Client: The target is a DUF433 domain-containing protein from the Bacteroidota/Chlorobiota group, possibly just one domain of it.

Target sequence: MTARQSIQIDPEVLGGTPVFSGTRVAIQTLFDYLETSSLNDFLEGYPSVSREQAETVIELASKLLNTFSTEYEGVA

Starting minibinder, 90 residues: SKIMEFVKKYTPETASEEDIENFFKNDLGFSEDEVDAIFIYFKGAAESDSEFYRKKFLKMLKKAGGSTEGGMAFFDFIIEWLKIEIKKNQ

Computed backbone of the complex, before any changes:
Amino acid sequence: MTARQSIQIDPEVLGGTPVFSGTRVAIQTLFDYLETSSLNDFLEGYPSVSREQAETVIELASKLLNTFSTEYEGVA
Amino acid sequence: SKIMEFVKKYTPETASEEDIENFFKNDLGFSEDEVDAIFIYFKGAAESDSEFYRKKFLKMLKKAGGSTEGGMAFFDFIIEWLKIEIKKNQ
């Protein structure tokens, strides 16, 4: 499953907030949940989200955050 | 940095979608699929509550442990670019 297939926006769903595809669960809900809990706990609370969708989004977010945070540090 | 060079070269008013996509792909090393997903996220943020998403992104960027200045400048650039593009298509 690709990252693009894992997420969507739909004006009819949460006012256009980015959600996991086929669900009403916001992407931001995953990241808020992971501040204090585990991925397994998130998936138990939001069973409409597959592990594959969640893991794909986490992987992309990690790459994005690492790139955005280290771009400035890479200058020597 | 690459990001700071990009935001100096372009403005949200002058950048094309291709300029931004090529920067992600060729300079930052993202795939086309990953860029499409990133744009979905930013588009959602720009159309709904960009200040809410800015605060959340900043919090996550701080936790990543590096500098936040460049990353937030690029975040703000992309959001403003999307708001302009949305107006063009209305």
């Amino acid at each position: 499953m690709t990252a693009r297939q894992s997420i969507q926006i739909d004006p009819e769903v949460l006012g256009g907030t980015p959600v996991f595809s086929g669900t009403r669960v916001a992407i931001q809900t995953l990241f808020d949940y992971l501040e204090t809990s585990s991925l397994n706990d998130f998936l138990e609370g939001y069973p409409s989200v597959s592990r594959e969708q969640a893991e794909t989004v986490i992987e992309l977010a990690s790459k994005l955050l690492n790139t955005f945070s280290t771009e400035y540090e890479g200058v020597a | 940095s690459k990001i700071m060079e990009f935001v100096k070269k372009y403005t949200p008013e002058t950048a094309s979608e291709e300029d931004i996509e090529n920067f992600f792909k060729n300079d930052l090393g993202f795939s086309e699929d990953e860029v499409d997903a990133i744009f979905i996220y930013f588009k959602g943020a720009a159309e709904s509550d960009s200040e809410f998403y800015r605060k959340k992104f900043l919090k996550m960027l701080k936790k990543a442990g590096g500098s936040t200045e460049g990353g937030m400048a690029f975040f703000d650039f992309i959001i403003e670019w999307l708001k302009i593009e949305i107006k063009k298509n209305q």

Where is the site?

Consultant: It centres on a largely hydrophobic helical stretch of the target, L60 to S69, and the loop after it. It also includes the target's N-terminal region and a patch from Q28 to E35. All structures and outcomes here are computed, and none is confirmed by experiment.

Client: Each mutant is built on and compared with the incumbent, the best binder so far. What do I40L, K43M and S67Y do?

Consultant: This mutant is predicted to bind more weakly. In binder helix 3, I40 rests against target R4, I7, Q8 and I9, whereas leucine keeps only I9, which M43 hardly reaches. The loop substitution S67Y loses a backbone hydrogen bond to target S69. Any of these losses could matter.

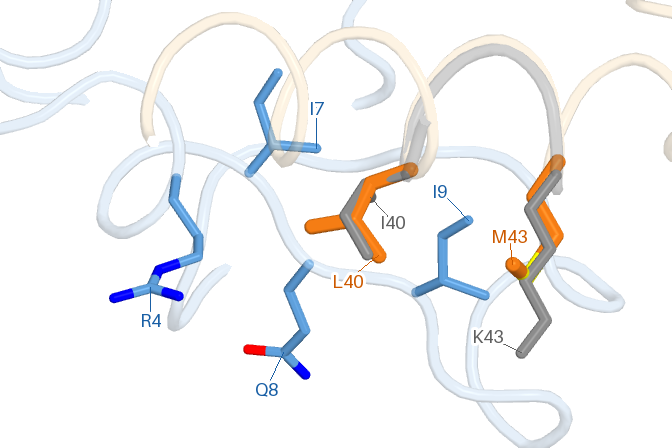
I40L and K43M beside target R4, I7, Q8 and I9, with old side chains gray, new ones orange and target residues blue. In every panel, a dashed line is a polar contact in that particular model; a bond that most other predictions lack is treated as absent in the text.

Client: What about E34I, K56Y and G66Y?

Consultant: The modelled interaction gets much weaker, and the binder has no reliable placement. In the incumbent, E34 forms a salt bridge with target K63, and K56 in helix 4 forms one with target D32. Neutral replacements cannot pair those charges, and replacing the loop glycine may also strain the backbone.

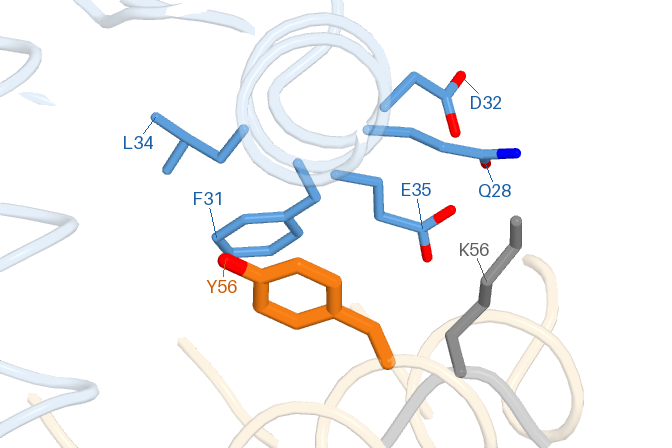
K56Y with target Q28, F31, D32, L34 and E35.

Client: And A37V with Y53F?

Consultant: Predicted binding is weaker. Binder A37, in helix 3, sits against target A3 and I7. Valine also reaches target R4 and L60, but neighbouring binder residues lose contacts, suggesting that the branched side chain wedges the helix away. Y53F meanwhile gives up packing against target P18.

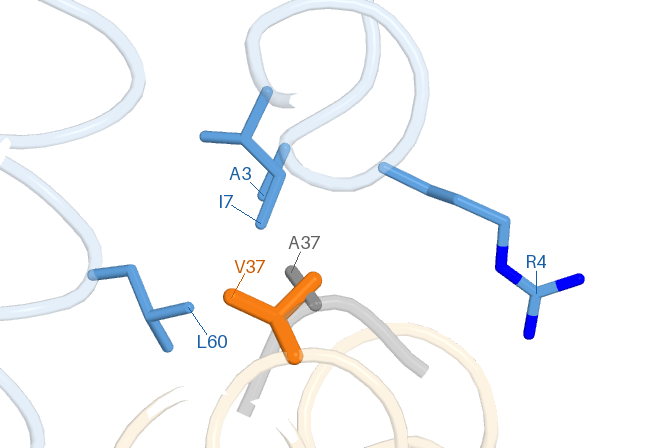
A37V among target A3, R4, I7 and L60.

Client: How do F30Y, I38L and Y53L fare?

Consultant: They weaken the modelled interaction. Binder loop residue F30 lies against target L60, K63, L64 and T67. Tyrosine keeps these and adds hydrogen bonds to T67 and the K63 backbone, while I38L retains its partners. However, Y53L loses target P18 and binder F24 leaves target F68, so new hydrogen bonds need not bring a net gain.

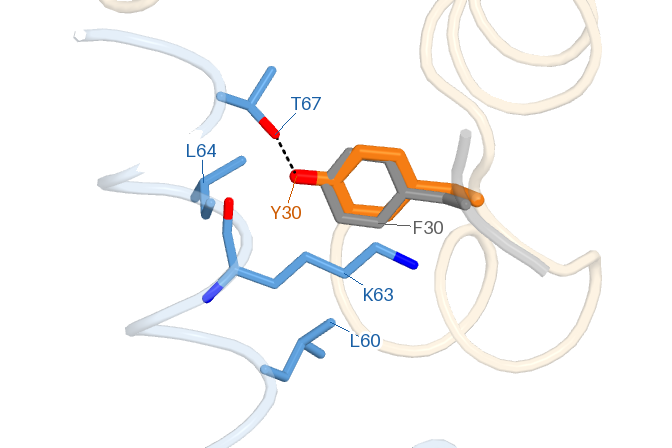
F30Y against target L60, K63, L64 and T67.

Client: What happens with F30T, D33V and L61A?

Consultant: The mutant is predicted to bind far more weakly, with no dependable arrangement of the complex. Binder D33 hydrogen-bonds to target T2 and the backbone of A3 and R4, as suits an aspartate at the start of a target helix. Valine's side chain cannot do that. The other substitutions shrink hydrophobic groups, including binder L61, which covers target L65, F68 and S69.

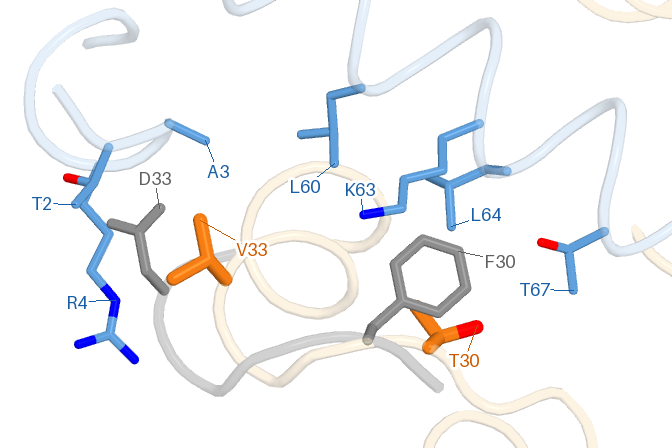
D33V and F30T with target T2, A3, R4, L60, K63, L64 and T67.

Client: What of I3H, G44L and A45M?

Consultant: Modelled binding becomes much weaker. In binder helix 1, I3 contacts target F68 and E71; histidine trades that for a hydrogen bond to the target T67 backbone. Binder L44 reaches target P18, but M45 finds no lasting partner and D33 loses hydrogen bonds, perhaps because the added bulk shifts helix 3.

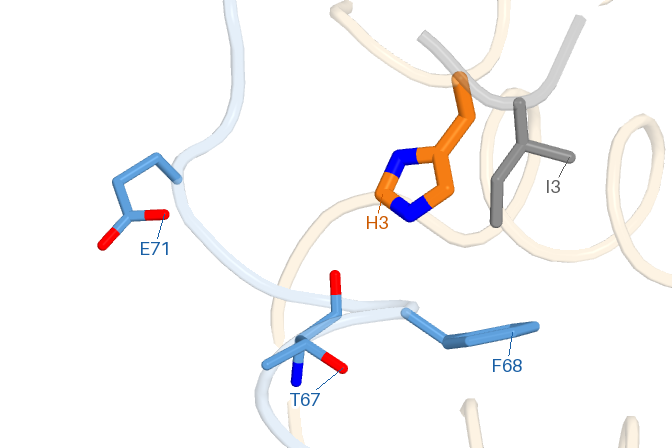
I3H near target T67, F68 and E71.

Client: And F30D together with I38W?

Consultant: Expected binding is far weaker, and the binder's position becomes uncertain. Both original residues contact target L60 and L64. Aspartate would put a charge against those leucines and tryptophan could crowd them, though the effects cannot be separated.

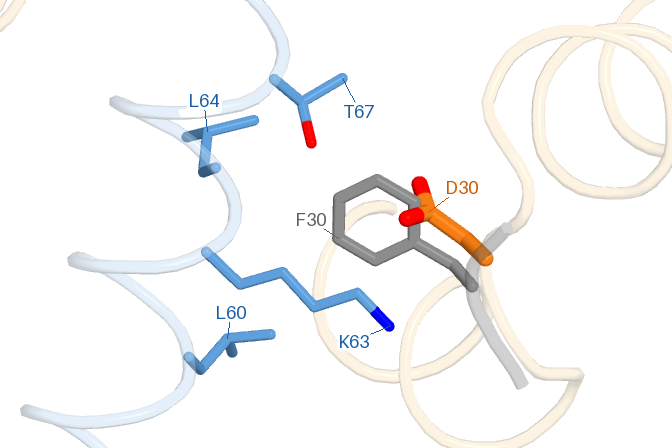
F30D with target L60, K63, L64 and T67.

Client: What follows from E34R, F57Y and F74L?

Consultant: The modelled interaction is much weaker, leaving no trustworthy structure to inspect. Arginine would face target K63 with a like charge. Binder F57 nestles against target L64, L65 and F68, where a hydroxyl may be costly to bury, and F74L removes a helix 5 ring that meets target F68.

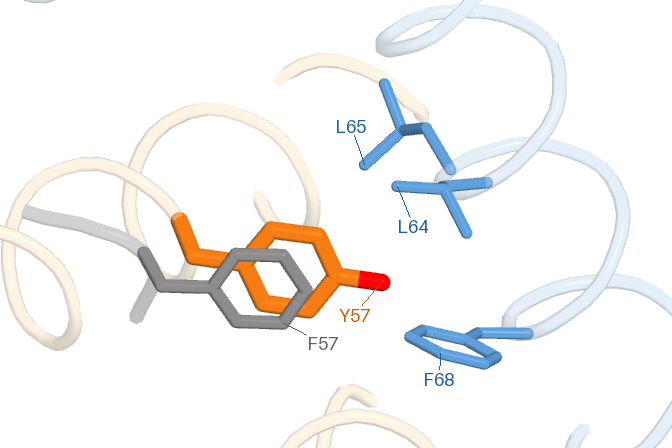
F57Y beside target L64, L65 and F68.

Client: How about L28S, I40Q and A64Y?

Consultant: This one is predicted to bind more weakly. In binder helix 2, L28S sheds packing against target T67 and E71, while I40Q keeps only target I9. The new tyrosine adds a hydrogen bond to target N66, apparently too little to offset the loss of hydrophobic side chains.

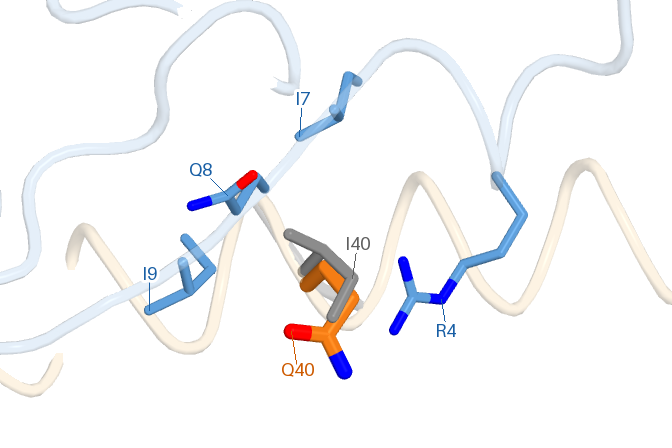
I40Q with target R4, I7, Q8 and I9.

Client: What do F52Y, G66L and E69L give?

Consultant: Weaker predicted binding, although each gains contacts. Binder Y52 hydrogen-bonds to target D32, L66 meets target L65, N66 and S69, and L69 meets target Y72. Losses elsewhere include binder L61 against target F68, but the contacts do not clearly explain the result.

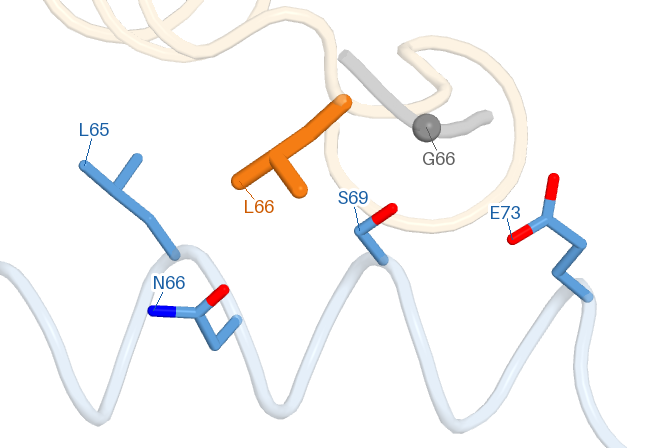
G66L near target L65, N66, S69 and E73.

Client: And F24L, G29W and I40D?

Consultant: The modelled interaction weakens sharply. F24L loses its hold on target F68, while G29W preserves the backbone hydrogen bond to target K63. I40D retains only target I9, just as leucine and glutamine do, which suggests that isoleucine's shape matters as well as its hydrophobicity.

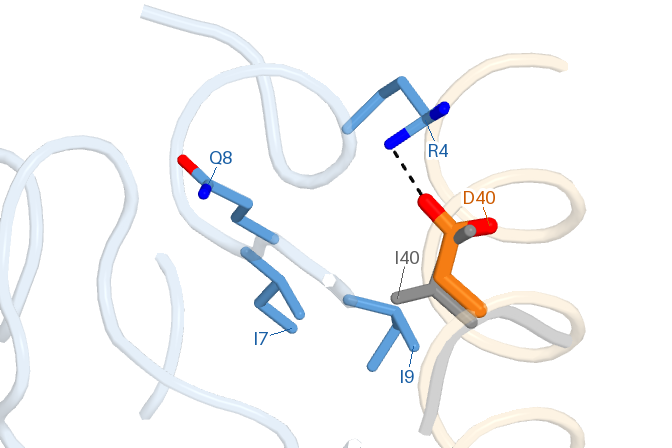
I40D beside target R4, I7, Q8 and I9.

Client: What about I3R with F30M?

Consultant: The pair is predicted to bind more weakly. Arginine hydrogen-bonds to the target L64 backbone but abandons target F68 and E71. Methionine keeps most of the phenylalanine's partners, missing target T67. Thinner coverage of this end of the target helix is a plausible cause.

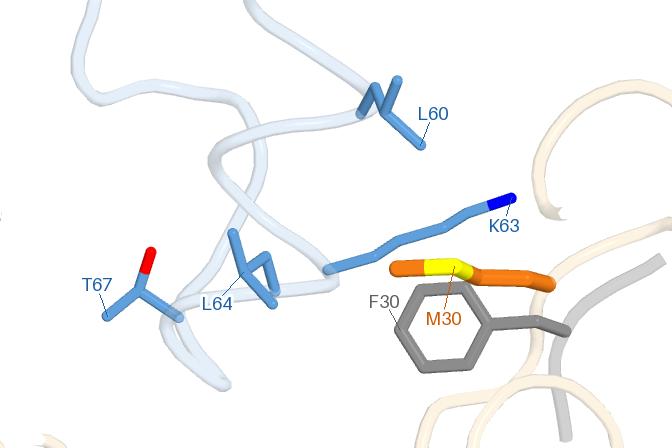
F30M against target L60, K63, L64 and T67.

Client: How do A64E and F74M fare?

Consultant: The modelled interaction gets stronger, and this mutant becomes the incumbent. In binder helix 4, glutamate keeps alanine's contact with target L65 and extends to S69. No new salt bridge appears, so its length may be what helps. In helix 5, flexible methionine still lies against target F68. Either substitution could be responsible.

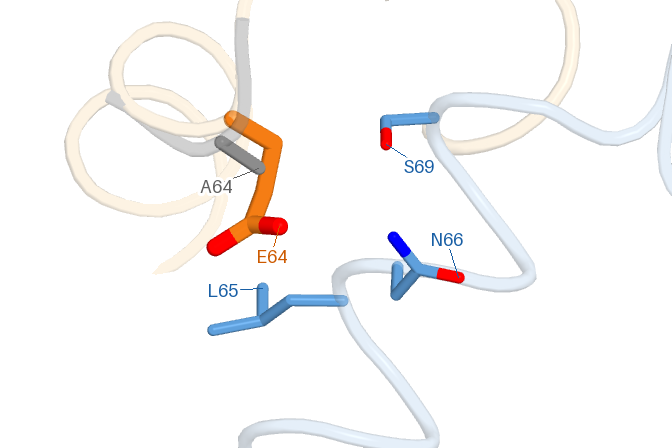
A64E beside target L65, N66 and S69.

Client: With those carried forward, what do I3L and I78L do?

Consultant: Predicted binding is essentially unchanged, so neither is kept. Binder L3 maintains hydrophobic contact with target F68 but loses the contacts with target E71. Binder position 78, in helix 5, has no persistent target partner before or after.

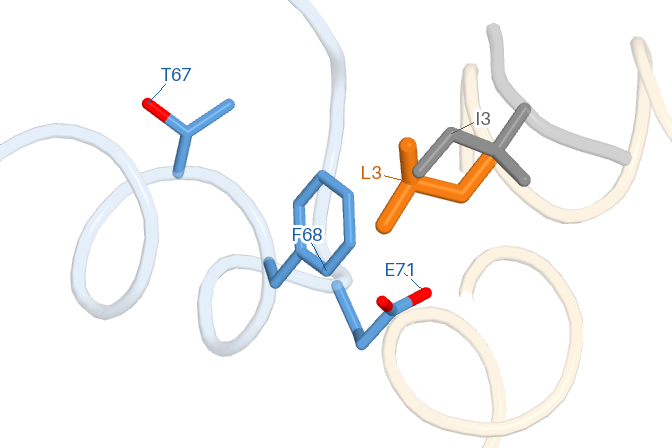
I3L near target T67, F68 and E71.

Client: And I3L with E47A and L82F?

Consultant: This mutant is predicted to bind more tightly, and all three substitutions enter the incumbent. Here binder L3 contacts both target F68 and E71. In helix 3, E47A swaps a glancing contact with target I9 for one with G15, and neighbouring binder S48 settles against target T17. Binder F82, in helix 5, makes no stable target contact. Since I3L brings no gain alongside I78L, E47A or L82F may be helping indirectly, but neither is isolated.

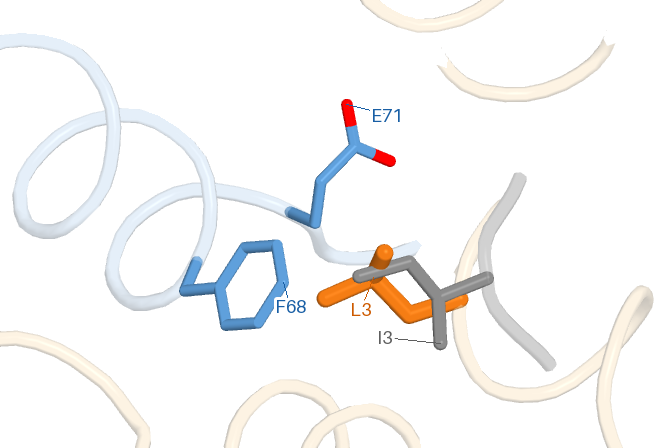
I3L with target F68 and E71.

Client: What happens with F30N, K59A and L61F?

Consultant: Modelled binding is far weaker, with no convincing docked arrangement. Asparagine replaces the ring facing target L60 and L64 with a small polar group, and K59A removes a salt bridge to target E35. L61F may also overfill the space beside target L65 and F68.

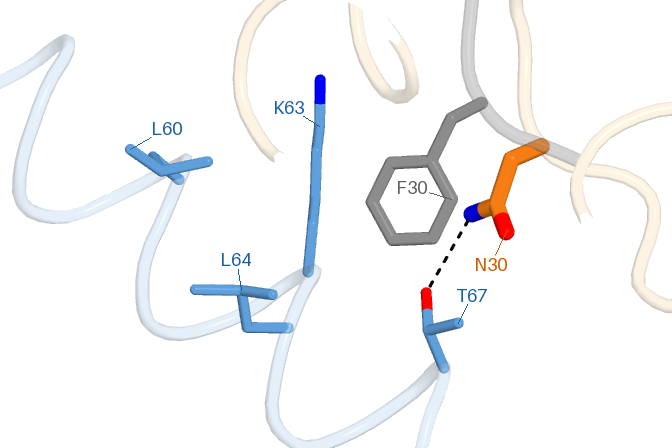
F30N with target L60, K63, L64 and T67.

Client: What about S1V, K2L and A37M?

Consultant: The mutant is predicted to bind much more weakly. The binder's first two residues make backbone hydrogen bonds to target E71 but no longer pack against it. Methionine reaches further, to target T56 and L60, while binder D33 loses its hydrogen bonds to target T2 and A3. Bulk at position 37 may push that target segment away.

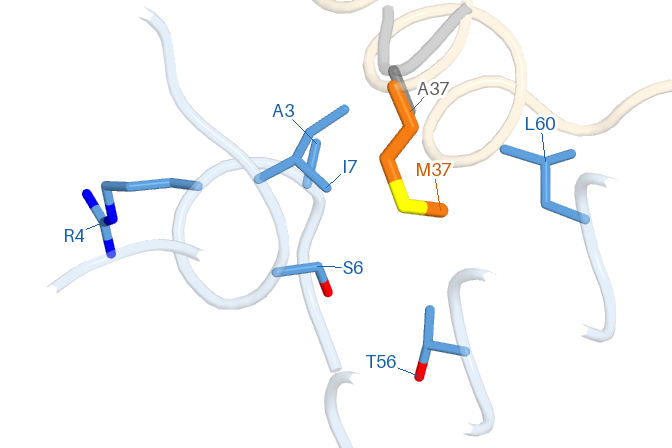
A37M among target A3, R4, S6, I7, T56 and L60.

Client: And F30W with A37V?

Consultant: The modelled interaction gets much weaker. Tryptophan misses target T67, and binder G29 loses its backbone hydrogen bond to target K63. Valine again adds target R4 and L60, while binder D33 loses hydrogen bonds to target T2 and A3. Both enlargements may disturb their neighbours' fit.

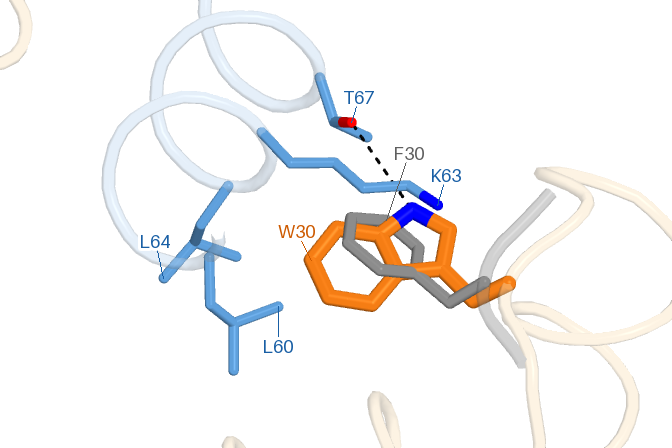
F30W against target L60, K63, L64 and T67.

Client: Which design is best overall?

Consultant: The incumbent carrying I3L, E47A, A64E, F74M and L82F, which is predicted to bind far more tightly than the starting design.

Final sequence: SKLMEFVKKYTPETASEEDIENFFKNDLGFSEDEVDAIFIYFKGAAASDSEFYRKKFLKMLKKEGGSTEGGMAMFDFIIEWFKIEIKKNQ

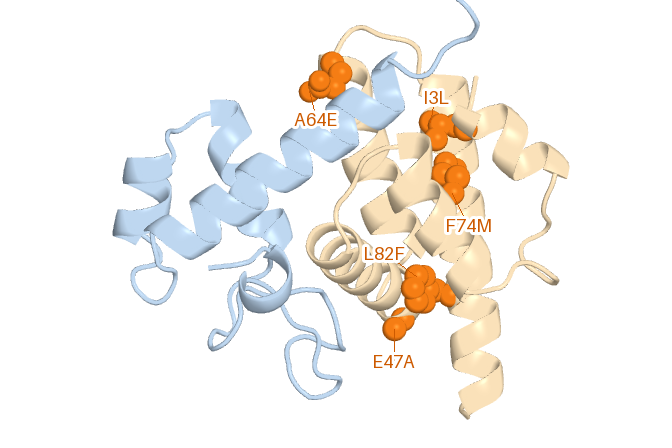
The whole final complex, with the target pale blue, the binder pale orange and side chains that differ from the start as orange spheres.

Client: So what does this target want from a binder?

Consultant: The predictions favor closely fitted hydrophobic side chains along the target helix: binder F30 and I38 near target L60, and binder L3, F24, F57, L61 and M74 around target F68. Against the target's N-terminal region, they favor binder D33 for hydrogen bonding, a small A37 and a branched I40. Binder E34, K56 and K59 supply charges opposite to target K63, D32 and E35.

Because the substitutions come in groups, lessons about single positions remain inferences. There seems to be room for change at binder positions 47, 64, 74 and 82. The predictions argue against replacing F30, even with another aromatic, enlarging A37, putting polar residues at positions 3 or 40, or breaking the salt bridges. They also disfavor extra contacts that come at the expense of a neighbour's fit.